# Substitutions in a nanobody directed at a bacterial YdhG-like domain-containing protein

Target: MGTRDPRFDVYIGKSAEFAQPILAHIREVVHAACPDVEETIKWGFPNFSYSGGILCSMASFKAHCSFGFWLAREVLGDDMSDEAMGQFGRVSSIKELPSKAVLTRYIKKAMKLNEAGVKASRPAAQAGAKRAALVVPPELAKALARQPAVKKQFDAMSPSHRREYCEWIADAKKPETRERRLLKAIEQIAEGKSQNWKYETRSS

Starting nanobody: QLQLVESGGGLVQAGGSMRLSCAASRNIRKLVMGWHRQAPGKQRELVAKIFFGGSDYADSVKGRFTISRDNTKNTVYLQMNSLKVEDTAVYYCAALDQQVDKDYWGQGTQVTVSS

Backbone model:
Amino acid sequence: MGTRDPRFDVYIGKSAEFAQPILAHIREVVHAACPDVEETIKWGFPNFSYSGGILCSMASFKAHCSFGFWLAREVLGDDMSDEAMGQFGRVSSIKELPSKAVLTRYIKKAMKLNEAGVKASRPAAQAGAKRAALVVPPELAKALARQPAVKKQFDAMSPSHRREYCEWIADAKKPETRERRLLKAIEQIAEGKSQNWKYETRSS
Amino acid sequence: QLQLVESGGGLVQAGGSMRLSCAASRNIRKLVMGWHRQAPGKQRELVAKIFFGGSDYADSVKGRFTISRDNTKNTVYLQMNSLKVEDTAVYYCAALDQQVDKDYWGQGTQVTVSS
């Protein structure tokens, strides 16, 4: 069951006369597209919440209104403008908004993203997106294969320390730098050291 | 996690100008960014905010203060002109992450306006 917040009525009533019908129109389109939507005020402007997150927001300014989605890129595509004017530009009349049918489609897409975002907020669900699989550079893999004692030391390191070495070698732009980093990595691994051992300090 | 670091505060004469900066540790494009202030003995108040579509200001600073941001530098600015003694306060950079309904705050920077 959706909710209406009297503070929206206050906000709309205090808005410039041109803005009042625009904000009222947006409000009705959102409720029609998302019957369970909740109205909230945050930092002094109207927001629409659904499924535990902000769905979309509206505001009025001296000479225009704005309306937009929190997940605008995902809803509208990659070529939308993010400038200070909002995702649909500076809106001074209802005609400058997409049609009700188009807005309804965007709102329903945003609803689906909020539903997925509730699931995706779990650390395990996002672990793969945040961390790529470890890629061991071929040169390092070969060197470790030739030196079993050094390979044992490398394999015993934490995943983060192994990743530091791999990325350090892979980030080299020149072959000479890459070779130098490889040789230093082998030396340090043999000594049981992380890539950043000189700069590591005990955390409290 | 988001860190906000303010700079630019200090002492200024009434009628003068000052620009505050706030550097964010990550992308600010999807955040509502703002400046709040707390004068001695007063409650913290929202001074200016910037989000998609525009900027908004407290009545006491309209026409004198301008908020802006540079998303490529993850930085928000507050240009303060025609400063008054009443503008003396600790100014805090803040961000609202609407997706998780969480506020983030900087450490604050003192602005003192002398007569």
């Amino acid at each position: 069951m959706g909710t209406r917040d009297p503070r929206f009525d206050v906000y709309i009533g205090k808005s410039a006369e041109f803005a009042q019908p625009i904000l009222a129109h947006i409000r009705e389109v959102v409720h029609a597209a998302c019957p369970d939507v909740e109205e909230t005020i945050k930092w002094g402007f109207p927001n629409f919440s659904y499924s535990g997150g902000i769905l979309c927001s509206m505001a009025s300014f001296k000479a225009h209104c704005s309306f937009g989605f929190w997940l605008a890129r995902e809803v509208l595509g990659d070529d939308m403008s993010d400038e200070a004017m909002g995702q649909f530009g500076r809106v001074s009349s209802i005609k400058e908004l997409p049609s009700k049918a188009v807005l309804t489609r965007y709102i329903k897409k945003a609803m689906k993203l909020n539903e997925a975002g509730v699931k995706a907020s779990r650390p395990a669900a996002q672990a793969g997106a945040k961390r790529a699989a470890l890629v061991v550079p071929p040169e390092l893999a070969k060197a470790l294969a030739r030196q079993p004692a050094v390979k044992k030391q490398f394999d015993a390191m934490s995943p983060s320390h192994r990743r530091e070495y791999c990325e350090w070698i892979a980030d080299a732009k020149k072959p000479e730098t890459r070779e130098r980093r490889l040789l230093k990595a082998i030396e340090q691994i043999a000594e049981g050291k992380s890539q950043n051992w000189k700069y590591e300090t005990r955390s409290s | 996690q988001l860190q906000l670091v303010e700079s630019g505060g200090g002492l200024v004469q009434a009628g003068g100008s000052m620009r505050l900066s706030c550097a964010a540790s990550r992308n600010i494009r999807k955040l509502v960014m703002g400046w709040h202030r707390q004068a001695p003995g007063k409650q913290r108040e929202l001074v200016a905010k910037i989000f998609f579509g525009g900027s908004d200001y407290a009545d006491s600073v309209k026409g004198r203060f301008t908020i802006s941001r540079d998303n490529t530098k993850n930085t928000v600015y507050l240009q303060m002109n025609s400063l008054k003694v009443e503008d003396t306060a600790v100014y805090y950079c803040a961000a609202l992450d609407q997706q998780v309904d969480k506020d983030y705050w900087g450490q604050g920077t003192q602005v003192t306006v002398s007569s």

The site spans target strands bearing K42, F45, I54 and S57, and loops bearing W43, F61, W70 and D82 through G86. Numbering is sequential along each chain and follows no antibody scheme. All structures and binding effects here are computed rather than measured.

Each variant derives from the template, the best nanobody so far. Its substitutions are carried forward only if predicted binding improves.

## G54→M and Q98→A

In CDR2, G54 grazes target F61. In CDR3, Q98 hydrogen-bonds to target N47 and S57 and lies against I54 and W70. Introduced together, G54→M and Q98→A produce a loss in predicted binding. The complex cannot be modelled reliably, and neither substitution can be blamed individually.

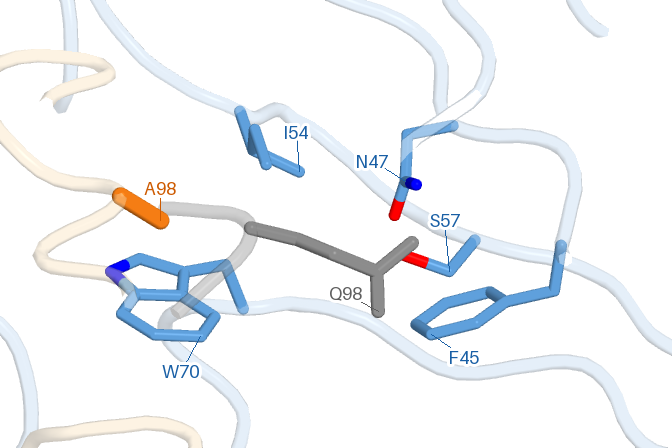
Q98→A, with the old side chain gray and the new orange, near target N47, I54, S57 and W70 in blue. Here and below, any dashes link polar atoms that lie close in one sampled model; some don't hold up in repeat predictions, and the text doesn't count them.

## K30→N

K30, in CDR1, forms a salt bridge with target E74. The K30→N change decreases predicted affinity. No dependable pose emerges, although the lost charge is a plausible cause.

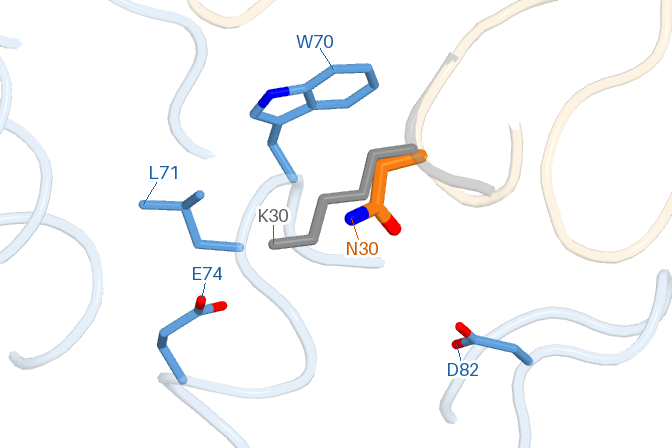
K30→N, overlaid on the template's pose, near target W70, E74 and D82.

## F52→Y

F52, in CDR2, rests against target S57 and G68. In the F52→Y variant, predicted recognition is poorer than in the template. Its placement is uncertain, leaving the cost of the added hydroxyl unexplained.

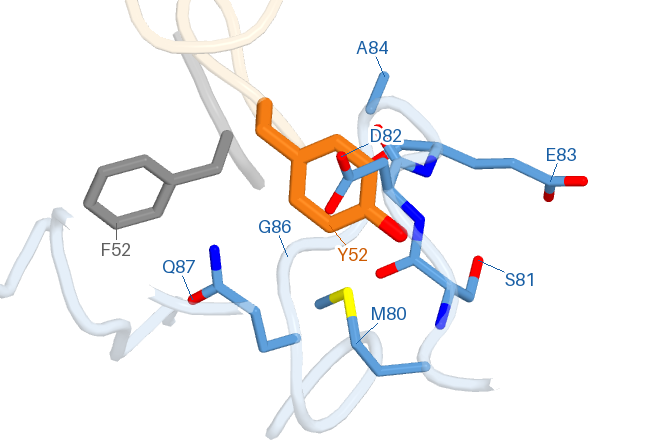
F52→Y, overlaid on the template's pose, near target D82, E83 and A84.

## Q98→L

Binder Q98 touches both polar target residues (N47, S57) and hydrophobic ones (I54, W70). Swapping in leucine is predicted to make a far stronger binder, which becomes the template. L98 gives up the hydrogen bonds and nestles against target F45, I54 and W70. The nanobody shifts, its R29 pairing with target E83 and its K30 meeting target D82. Burying a nonpolar side chain here probably outweighs the hydrogen bonds of an amide that must first shed water.

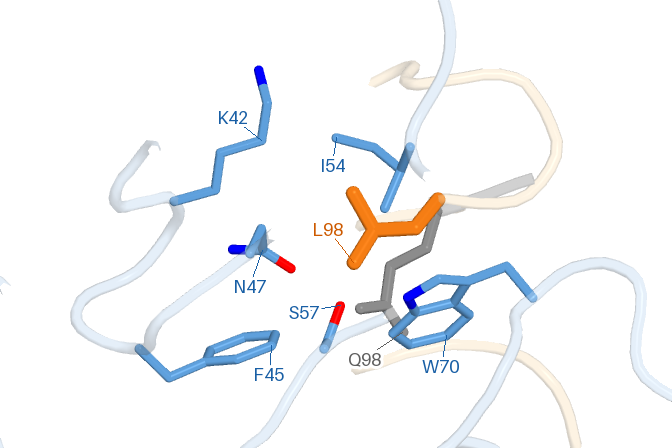
Q98→L in the new pose, among target F45, N47, I54, S57 and W70.

## A95→K

A95, in CDR3, only brushes target W43. It would seem that A95→K leaves predicted affinity far lower. No reliable complex results; a long, charged side chain may simply not fit here.

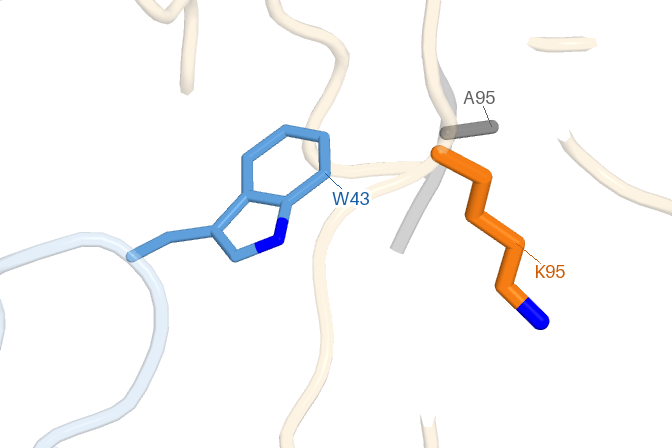
A95→K, overlaid on the template's pose, beside target W43.

## F52→L

Binder F52 now lies along target E83, M85 and G86. With F52→L included, the binder is expected to track the template closely, and phenylalanine stays. In a shifted pose, L52 merely skims target A84. The contacts do not explain why this retreat costs so little.

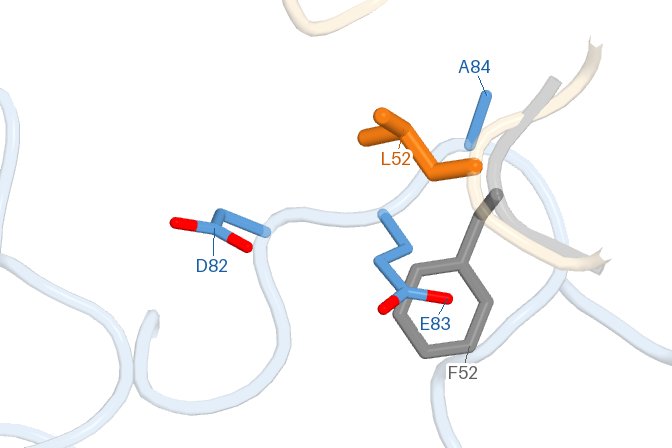
F52→L in the new pose, near target D82, E83 and A84.

## S55→T and Q99→R

S55, in CDR2, grazes target F61, while Q99, in CDR3, leans on target W70 and hydrogen-bonds to its backbone. Together, S55→T and Q99→R produce a gain in predicted binding, and both enter the template. The pose adjusts, with T55 still marginal and R99 against W70 without the hydrogen bond. Arginine may suit the aromatic ring, but the two contributions cannot be separated.

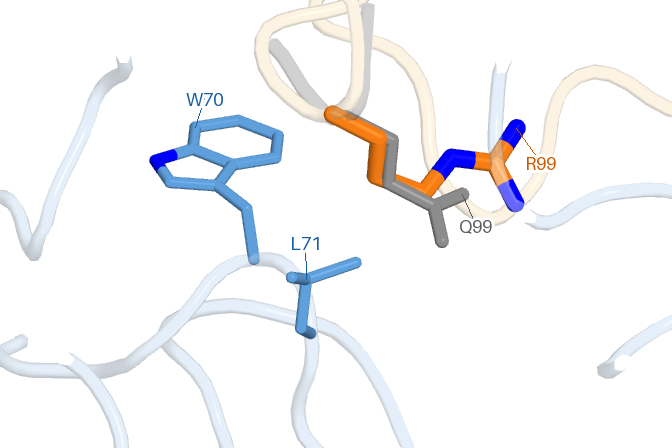
Q99→R in the new pose, beside target W70 and L71.

## K49→L

K49, in CDR2, contacts target W43 and F45 and hydrogen-bonds to the W43 backbone. The K49→L change decreases computed affinity. L49 keeps both aromatic contacts in a shifted pose, suggesting that the missing hydrogen bond matters.

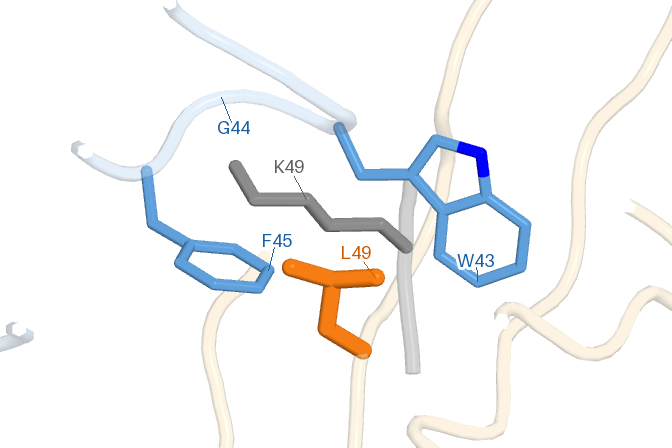
K49→L beside target W43, G44 and F45.

## F51→I

F51, in CDR2, sits against target F45, A59, F61 and M85. In the F51→I variant, modelled recognition improves, making it the template. I51 keeps these partners except A59, while binder K49 loses its packing against target W43 and binder G53 its hydrogen bond to target H64. The smaller side chain may let the nanobody settle better, though the contacts alone do not explain the gain.

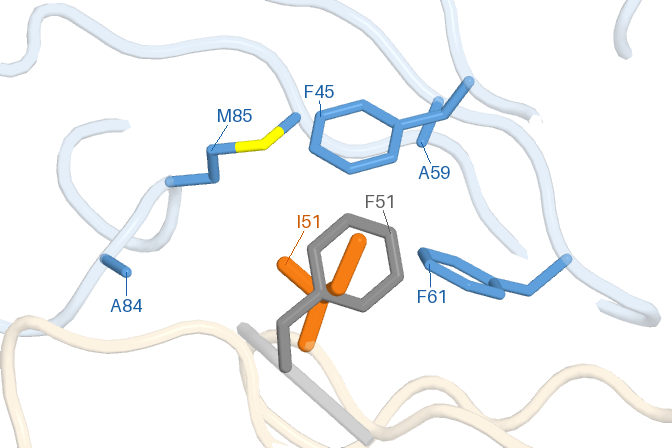
F51→I in the new pose, among target F45, A59, F61 and M85.

## D101→N

D101, in CDR3, forms a salt bridge with target K42. Swapping in asparagine is predicted to leave a roughly equal binder, so aspartate is retained. N101 hydrogen-bonds to the same lysine, which implies that a neutral polar partner suffices.

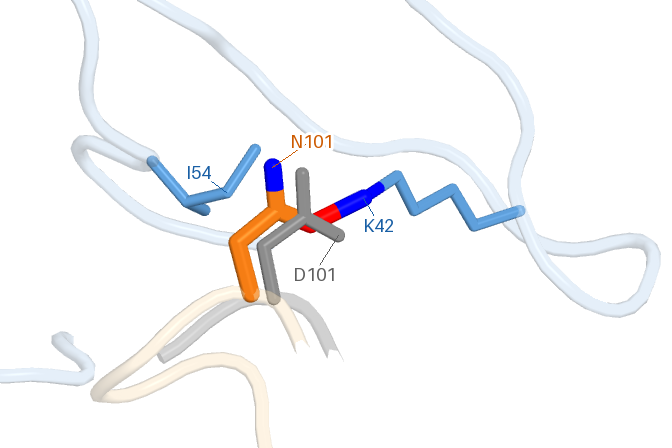
D101→N near target K42 and I54.

## G53→I

G53, in CDR2, lies just within reach of target H64 and R90. G53→I appears to leave predicted affinity lower. I53 meets target G89 and R90 and makes a backbone hydrogen bond to H64, but the nanobody moves. Its R29 loses a salt bridge to target D82, and its I51 and F52 leave target M85 and E83, respectively. These losses probably outweigh the local gains.

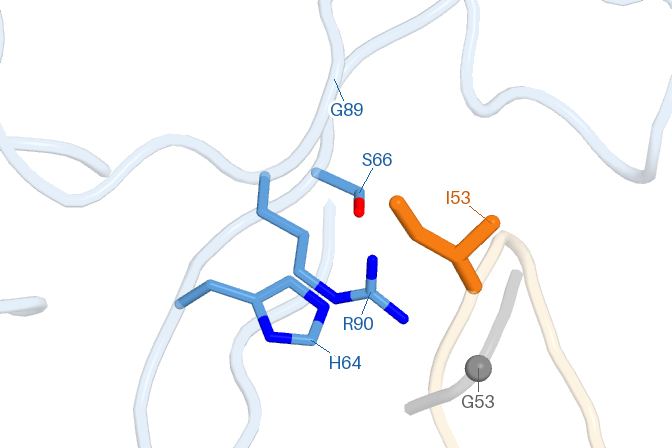
G53→I among target H64, S66, G89 and R90.

## K30→R and G34→V

In CDR1, K30 rests on target D82 and G34 scarcely reaches target W43. With K30→R and G34→V included, the binder is expected to fall far short of the template. R30 makes only glancing contacts, while V34 presses on W43. In the shifted pose, binder V32 loses that ring, and binder R29 loses its bonds to target D82 and A84. Crowding by valine is plausible, but this pair does not isolate it.

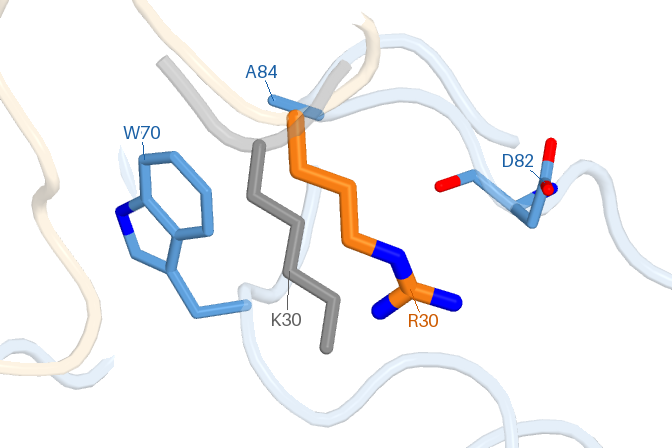
K30→R in the new pose, near target W70, D82 and A84.

## R99→G and D101→Y

Binder R99 lies against target W70, and binder D101 pairs with target K42. Introduced into the template, R99→G and D101→Y produce a large loss in predicted binding. No trustworthy pose is obtained. Glycine may loosen CDR3 and forfeit the tryptophan contact, or tyrosine may be too bulky.

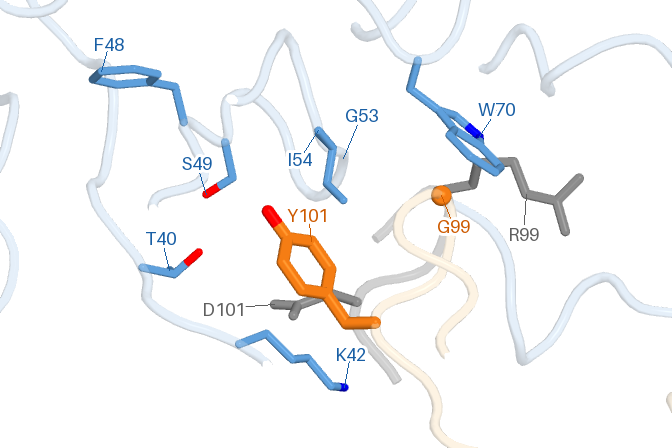
R99→G and D101→Y near target K42, I54 and W70.

## L98→W

Binder L98 sits among target K42, F45, I54 and W70. The L98→W change sharply decreases predicted affinity. Of these partners W98 keeps only W70, reaching instead to target S57, G68, F69, A84 and M85. Binder R29 also loses its backbone hydrogen bond to target A84 as the pose moves. The indole is probably too large for the space leucine fills.

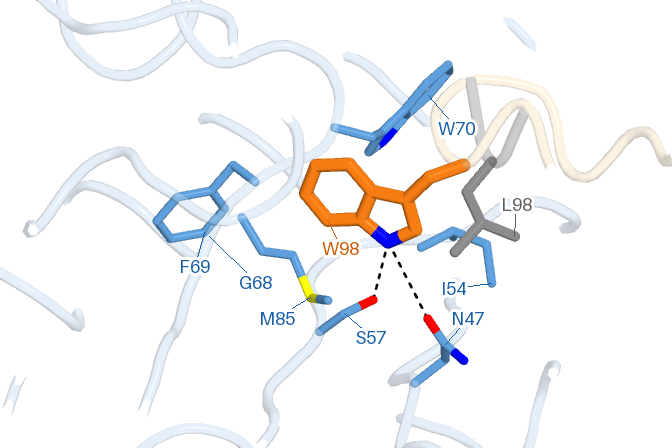
L98→W in the new pose, among target S57, G68, F69, W70 and M85.

## V32→T

V32, in CDR1, touches target W43, F45 and W70. In the V32→T variant, predicted recognition is far poorer. T32 retains only W43, and the repositioned nanobody loses the bonds from its R29 to target D82 and A84. Because threonine resembles valine in size, the likely cause is a hydroxyl placed among aromatic rings.

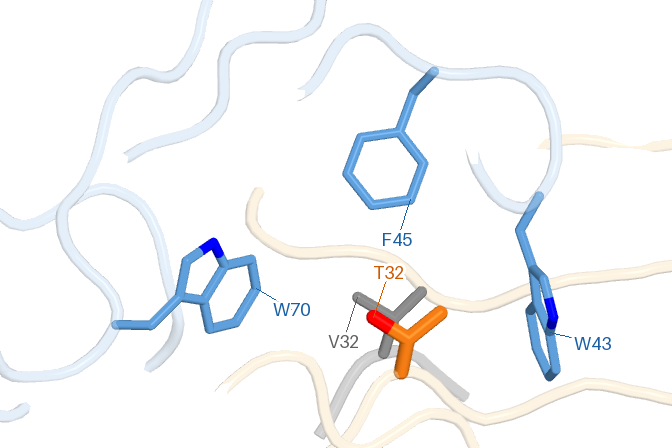
V32→T among target W43, F45 and W70.

## G34→T

Binder G34 makes only faint contact with target W43. Swapping in threonine is predicted to leave a far weaker binder. Its pose is unresolved, but this result and the earlier valine-containing variant both suggest that the tryptophan needs the room glycine leaves.

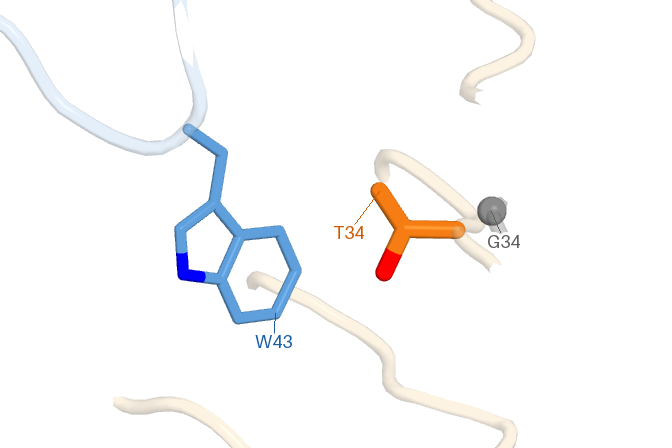
G34→T beside target W43.

## The preferred design

The best design carries F51→I, S55→T, Q98→L and Q99→R, and is predicted to bind far better than the start, through a confidently modelled interface.

Final nanobody: QLQLVESGGGLVQAGGSMRLSCAASRNIRKLVMGWHRQAPGKQRELVAKIIFGGTDYADSVKGRFTISRDNTKNTVYLQMNSLKVEDTAVYYCAALDLRVDKDYWGQGTQVTVSS

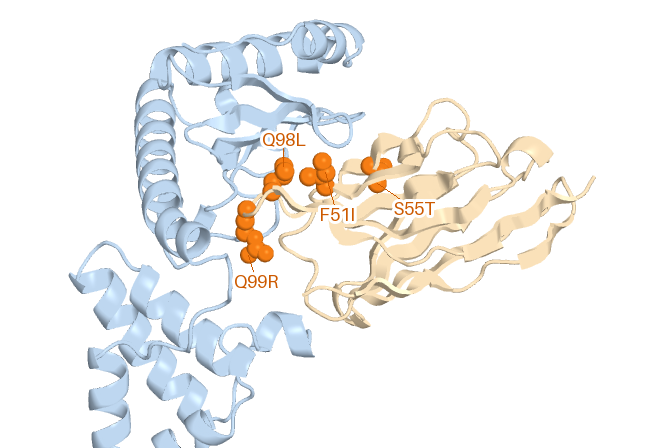
The final complex, with the target pale blue, the binder pale orange and the side chains that differ from the start as orange spheres.

The predictions favor compact hydrophobic side chains against the target's aromatic surface. Binder V32, I51, L96 and L98 surround target F45, with leucine at 98 giving the clearest gain. Target W43 is held by binder V32, H36, L46, A94 and L96, and appears to need small residues at binder positions 34 and 95.

Around this core, the favored design keeps K49 for its hydrogen bond to the target backbone, R29 and K30 facing acidic target residues, and glycine at 53. R99, against target W70, is supported only jointly with T55. Binder position 52 accepts phenylalanine or leucine, and 101 aspartate or asparagine. The predictions argue against polarity at 32, tyrosine at 52, tryptophan at 98, and added bulk at 34, 53 or 95.